# Side-chain recognition between a nanobody and a DUF1413 protein

The target is a DUF1413 domain-containing protein from Pseudomonadota.

Target sequence: MDASLLDRLRRHIEDRAPGEFHFPEVYGAGWKALPIGDRVRLGHAFLDAVRRGDLPGVEDTGRKADGGRIYRKIG

Starting nanobody (VHH), numbered sequentially along the chain: QWQLVESGGGLVQAGGSLRLSCTASGFTVSTVGMGWYRQTAGNEREWVAFISRSGKISYADSVKGRFTISRDNAKNTVYLQMNSLKPEDTAVYYCAAIGGFMTKVSWGQGTPVTVSS

Predicted structure:
Amino acid sequence: MDASLLDRLRRHIEDRAPGEFHFPEVYGAGWKALPIGDRVRLGHAFLDAVRRGDLPGVEDTGRKADGGRIYRKIG
Amino acid sequence: QWQLVESGGGLVQAGGSLRLSCTASGFTVSTVGMGWYRQTAGNEREWVAFISRSGKISYADSVKGRFTISRDNAKNTVYLQMNSLKPEDTAVYYCAAIGGFMTKVSWGQGTPVTVSS
């Protein structure tokens, strides 16, 4: 995941209320226009970034529902 | 080193009001996201209110219309004005900071609030 995208994701997450979310919600505009291969690759990259601690205040809940992995913004 | 210190908790009758304060040291409250959480014994901390670094404000449904978060940069302090208090609002209230330069959520030590009927 390039640094520009990571910074954009951080800013979107920073403005959200705490609680559960799926990655497309924080990716935002343009998600539906992405080829499915790009959506899969970005989804994996986001999970890896969460697990590395590159997204402060986001945890991987380890659950999937409604067609995707559930994350939680703590604060 | 930086700290968050909550104050303003206490005992209040149902229908009453309290104003909680969270004063930061070692960093400026406008450079991070700030939130309030509450916790009762044996339960997970429950999110209550949040103000982002950019100033966007959010509330849990259970407190909308009754609680107000605000930020005073001159005092380096975040407030939670709690009106129309109910017994179910009884909890230890924690201030939290995250985002911006912070890589982990920072918590205060908590201020207890008891709402009696």
């Amino acid at each position: 995941m390039d640094a520009s995208l990571l910074d954009r994701l951080r800013r979107h997450i920073e403005d959200r209320a705490p609680g559960e979310f799926h990655f497309p919600e924080v990716y935002g505009a343009g998600w539906k226009a992405l080829p499915i291969g790009d959506r899969v690759r970005l989804g994996h990259a986001f999970l890896d970034a969460v697990r590395r601690g590159d997204l402060p205040g986001v945890e991987d809940t380890g659950r999937k529902a409604d067609g995707g992995r559930i994350y939680r913004k703590i604060g | 080193q930086w700290q968050l210190v909550e104050s303003g908790g206490g005992l209040v009758q149902a229908g009453g009001s309290l104003r909680l304060s969270c004063t930061a040291s070692g960093f400026t409250v406008s450079t991070v996201g700030m939130g309030w959480y509450r916790q009762t014994a044996g339960n997970e901390r429950e999110w209550v209110a949040f103000i982002s670094r950019s100033g966007k404000i959010s509330y849990a449904d259970s407190v909308k219309g009754r609680f107000t978060i605000s930020r005073d940069n001159a005092k380096n302090t975040v407030y939670l004005q709690m009106n129309s208090l109910k017994p179910e609002d009884t909890a230890v209230y924690y201030c939290a900071a995250i985002g911006g330069f912070m890589t982990k959520v920072s918590w205060g030590q908590g201020t207890p609030v008891t709402v009696s009927s």

All structures and binding outcomes here are predictions, with no experimental measurements behind them.

## CDR3 and the end of the target chain

The I98H variant is predicted to bind the target about as well as the running best, here the starting design. In the binder's CDR3, I98 rests against target P56, G57 and G75. Histidine keeps the G75 contact and exchanges the other two for target P18. The ring seems to offer different packing of similar value, and I98 is retained.

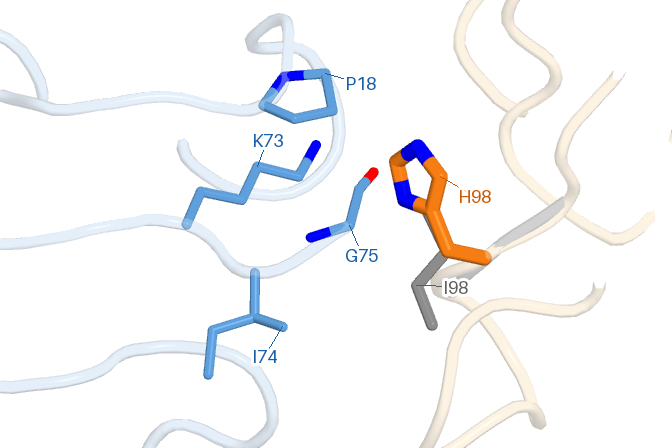
Binder I98H near target P18, K73, I74 and G75, with the old binder laid onto the new pose, the old side chain gray, the new one orange and target residues blue. The close-ups each come from a single predicted structure, whose polar contacts are dashed; the text follows the consensus of the predictions, so the two can differ.

Following K104V, predicted affinity decreases relative to the running best. K104, also in CDR3, has no persistent contact with the target, and the valine variant cannot be placed on the target with confidence. The contacts therefore leave the loss unexplained, and lysine stays.

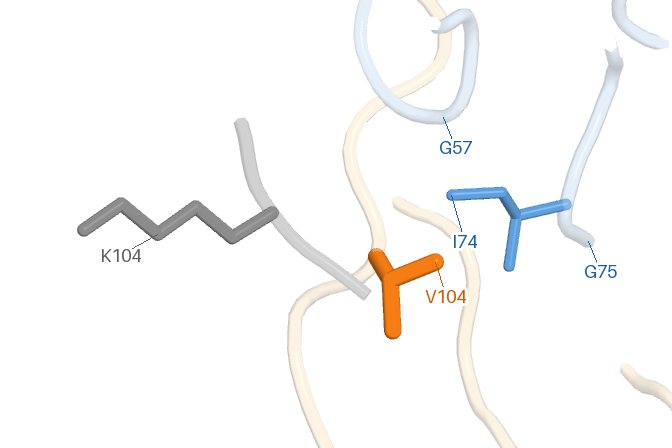
Binder K104V laid onto the earlier design's pose, with target G57, I74 and G75.

## CDR2 and the acidic end of a target helix

Together, S52G and I98V produce looser predicted binding than the running best. In CDR2, S52 sits against target D15 and hydrogen-bonds to it, while binder I98 meets target P56, G57 and G75. Glycine removes the hydroxyl, and valine shortens the nonpolar side chain. Either could matter, but the variant has no reliable bound structure and the two effects cannot be separated. Neither substitution is kept.

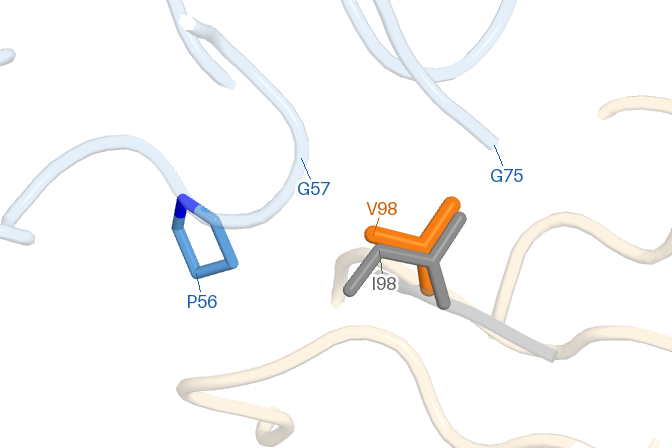
Binder I98V with target P56, G57 and G75.

After S52Y, the binder is expected to hold the target more loosely than the running best does. Its position on the target is uncertain, so no new contacts can be assigned. Tyrosine has a hydroxyl, as serine does, but carries it at the far end of a large ring. It probably cannot reproduce the close hydrogen bond to target D15, and S52 remains.

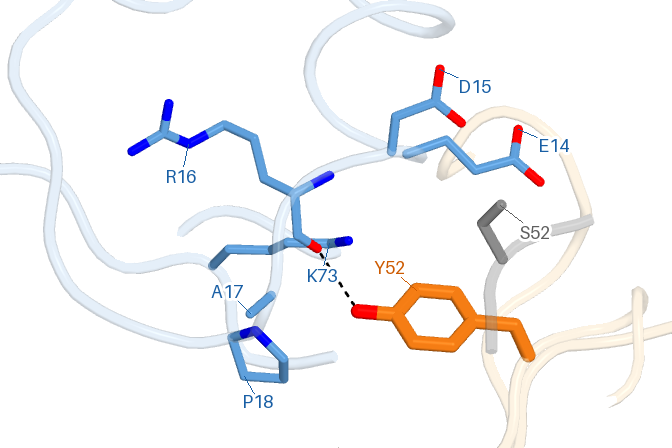
Binder S52Y with target E14 through P18 and K73.

R53Q seems to enhance predicted affinity. In CDR2, R53 forms a salt bridge with E14 of the target helix, whereas the neutral glutamine only grazes that residue. The contacts alone do not explain the gain. One possibility is that this salt bridge fails to repay the cost of desolvating and ordering a long, charged side chain. The R53Q variant becomes the running best.

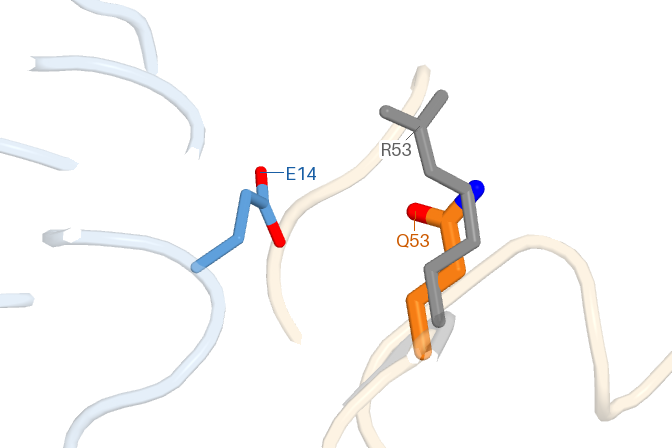
Binder R53Q beside target E14.

The variant combining S58H and G99W is predicted to be a far better binder than the running best. In CDR2, S58 only brushes target A17. Histidine reaches farther, lying against target R16 and A17 and hydrogen-bonding to the backbone of D15. In CDR3, position 99 stays marginal, trading a faint contact with target E14 for one with I74.

Elsewhere, binder I98 gains packing against target I74, and binder G100 and T103 both gain hydrogen bonds to the backbone of target G57, with G100 using its own backbone. Framework Y37 loses its hydrogen bond to the backbone of target G75. The benefit may come from the histidine, from a reseated CDR3 or from both, since neither substitution is tested alone. Both are carried forward.

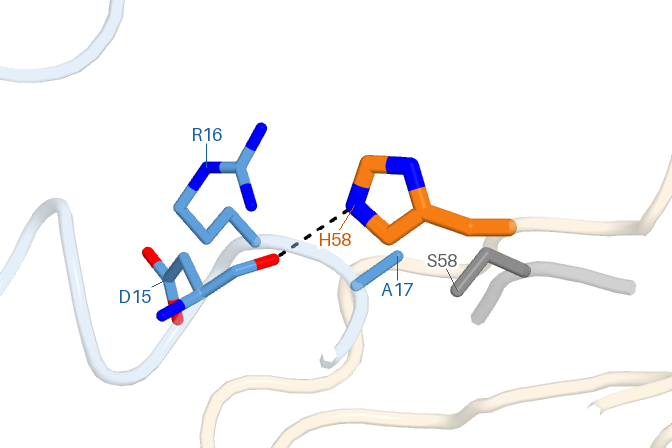
Binder S58H with target D15, R16 and A17.

With the new running best as reference, computed affinity falls following S54V. In CDR2, S54 hydrogen-bonds to target D15, which valine scarcely reaches. A nonpolar branch has no donor to offer a carboxylate, so the lost polar contact is a likely cause. The substitution is dropped.

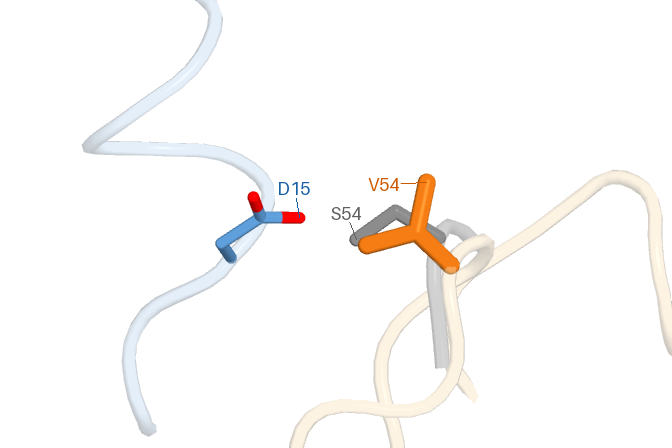
Binder S54V beside target D15.

## The binder's contacts around target I74 and G75

V105I produces much looser predicted binding than the running best. V105 in CDR3 rests on target I74, but isoleucine meets G75 instead. Binder I98 and T103 also lose their packing against target I74, and T103 loses its hydrogen bond to the backbone of target G57. A new salt bridge between binder K56 and target D15 does not compensate. A single extra methylene appears enough to unsettle the neighboring CDR3 contacts, and valine is kept.

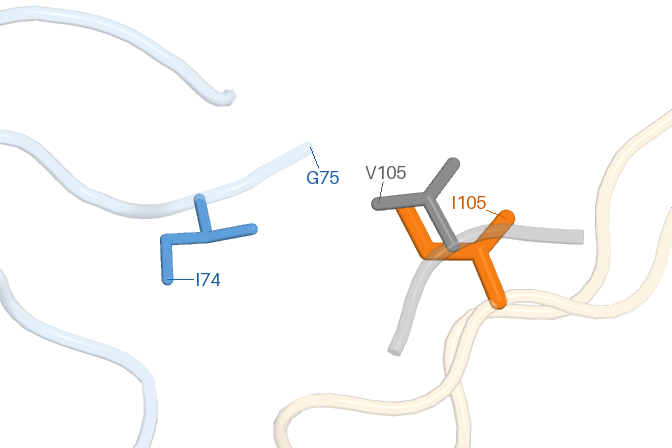
Binder V105I with target I74 and G75.

After K104F, the modelled binder holds the target far more loosely than the running best does. K104 now makes a glancing contact with target I74, while phenylalanine finds no lasting partner. The larger change is next door, where binder T103 gains contact with target P56 but gives up its hydrogen bond to G57 and its packing against G57 and I74. This suggests that lysine matters indirectly, perhaps through the shape of the loop, and it is retained.

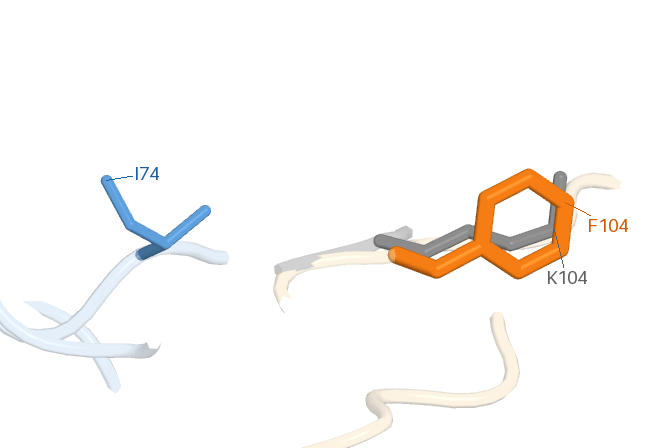
Binder K104F near target I74.

Pairing F50V with V105W seems to diminish predicted affinity sharply. In CDR2, the F50 ring spans target R16, A17 and P18, of which valine reaches only P18. Tryptophan at binder position 105 keeps contact with target I74 and adds G75, but the whole binder shifts. Framework W47 leaves target A17, binder I98 leaves target I74, and the backbone hydrogen bond between binder G100 and target G57 is lost. Shrinking one side chain while enlarging another plausibly spoils the fit, although the share of each is unknown. Both are discarded.

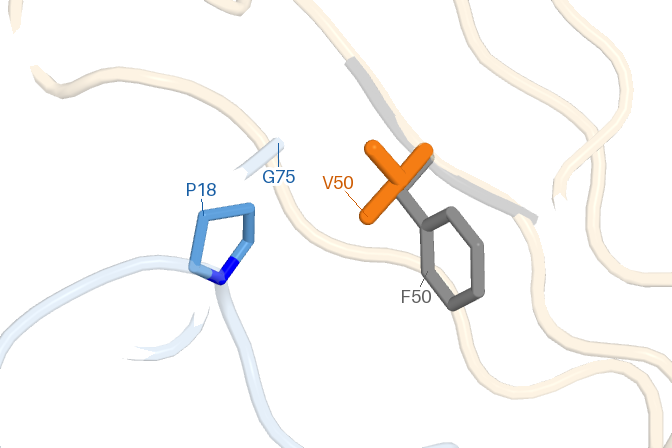
Binder F50V with target P18 and G75, the old binder laid onto the new pose.

The variant with K104W and V105Y is predicted to be a far worse binder than the running best. Binder K104 skims target I74 and V105 sits against it, but with aromatic residues at both positions no dependable binding arrangement emerges. Excess bulk is a reasonable inference that cannot be pinned on either substitution. The running best is unchanged.

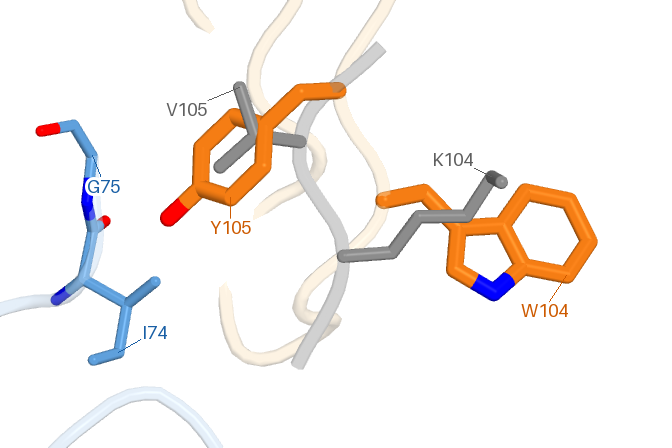
Binder K104W and V105Y with target I74 and G75.

## The CDR2 tip and the target helix

Following S54R, predicted affinity increases over the running best. Serine offers only a hydrogen bond to target D15. Arginine forms salt bridges with target E14 and D15, hydrogen-bonds to the backbone of R11, and lies along R11 and D15. The adjacent binder residue, Q53, also settles against target E14.

A long, cationic hydrogen-bond donor appears well suited to this acidic helix end, which fits the order of arginine above serine and serine above valine. Placement seems to matter as much as charge, since arginine is the less favored residue at position 53. S54R joins the running best.

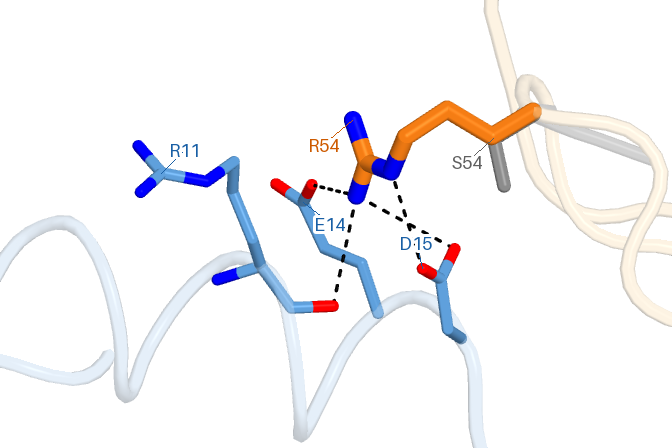
Binder S54R with target R11, E14 and D15.

## CDR3 between target G57 and I74

K104L produces far looser computed binding than the running best. The light touch of lysine on target I74 disappears, leucine makes no stable contact, and binder I98 loses its packing against target P18. These small changes hardly explain so large an effect. Valine, phenylalanine and leucine all fare worse here, so the position may need a charged or polar side chain facing solvent. K104 stays.

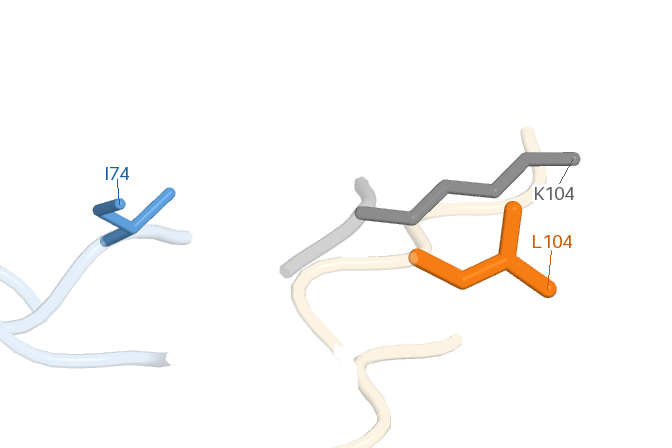
Binder K104L near target I74.

After V105H, the binder is predicted to hold the target much more loosely than the running best does. Histidine preserves the contact with target I74, adds packing against G75 and hydrogen-bonds to the G75 backbone. Binder F101 also gains contact with target P56. However, binder I98 comes away from target P18 and I74, and binder T103 loses its hydrogen bond to target G57. As with isoleucine, a larger residue apparently gains its own contacts at the expense of its neighbors. Valine remains.

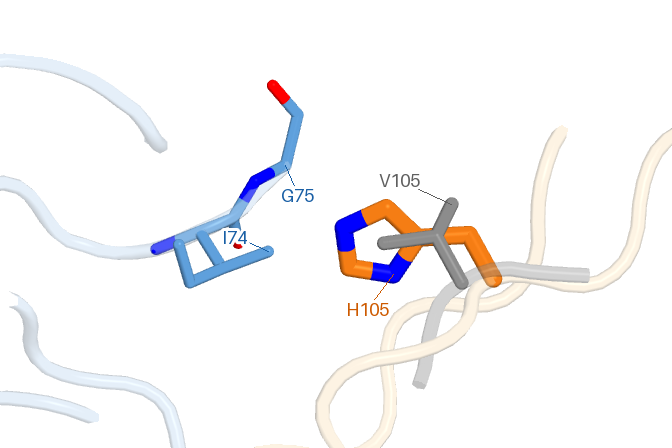
Binder V105H with target I74 and G75.

F101Y with T103S seems to leave predicted affinity intact. Either ring at binder position 101 only skirts target P56. At position 103, serine loses the packing of threonine against target G57 but preserves the hydrogen bond to its backbone. The hydroxyl may thus matter more than the methyl group, though offsetting effects are possible. The pair is not carried forward.

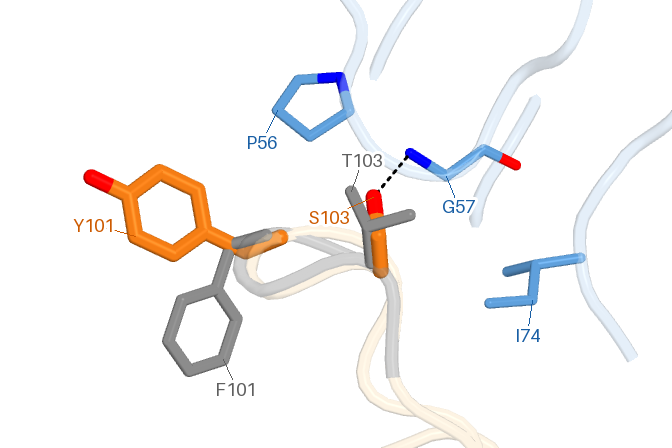
Binder F101Y and T103S with target P56, G57 and I74.

## CDR2 and the target segment from D15 to P18

The variant carrying F50N and K56N is predicted to bind far worse than the running best. Binder F50 covers target R16, A17 and P18, and binder K56 leans on target D15. Two short, neutral amides remove both an aromatic surface and a positive charge near the acidic patch. Either loss could contribute, but there is no trustworthy model of the complex to distinguish them. Neither substitution is adopted.

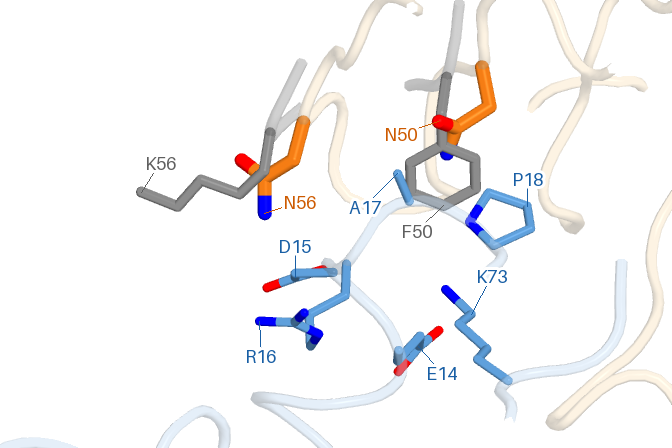
Binder F50N and K56N with target E14 through P18 and K73.

## The interface as a whole

The best design overall carries R53Q, S54R, S58H and G99W. It is predicted to bind far better than the starting design, and its interface is modelled with confidence.

Final nanobody sequence: QWQLVESGGGLVQAGGSLRLSCTASGFTVSTVGMGWYRQTAGNEREWVAFISQRGKIHYADSVKGRFTISRDNAKNTVYLQMNSLKPEDTAVYYCAAIWGFMTKVSWGQGTPVTVSS

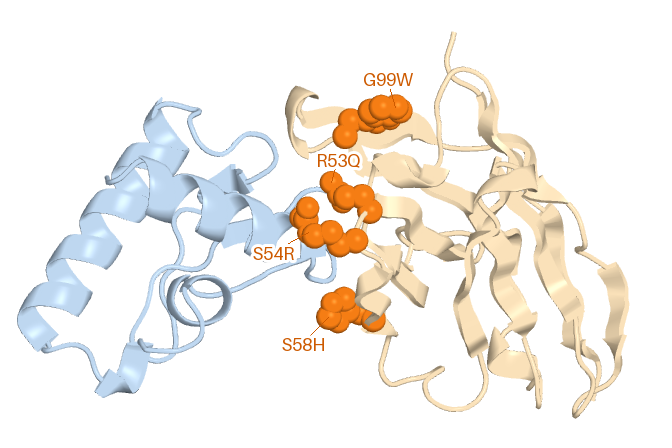
The final complex, with the target pale blue, the binder pale orange and the side chains that differ from the start as orange spheres.

At target E14 and D15, the predictions favor well-placed polar groups in CDR2: a small serine at 52, glutamine at 53 and a long, positive arginine at 54, with K56 alongside. Over the target loop from R16 to P18, they favor broad rings, supplied by binder W47, F50 and H58. H58 also bonds to the target backbone, though its benefit is seen only together with W99.

Around target G57, I74 and G75, the predictions favor keeping CDR3 closely seated, with framework Y37 against target G75. Binder I98 and a compact V105 provide nonpolar contact with target I74, while the binder's G100 backbone and a hydroxyl at 103 bond to the backbone of target G57. Lysine is preferred at 104 despite its minimal contact.

The changes to avoid in the binder are a bulky ring at 52, a nonpolar branch at 54, hydrophobic residues at 104 and residues larger than valine at 105. Removing the ring at 50 also looks unfavorable, although that evidence comes only from paired substitutions.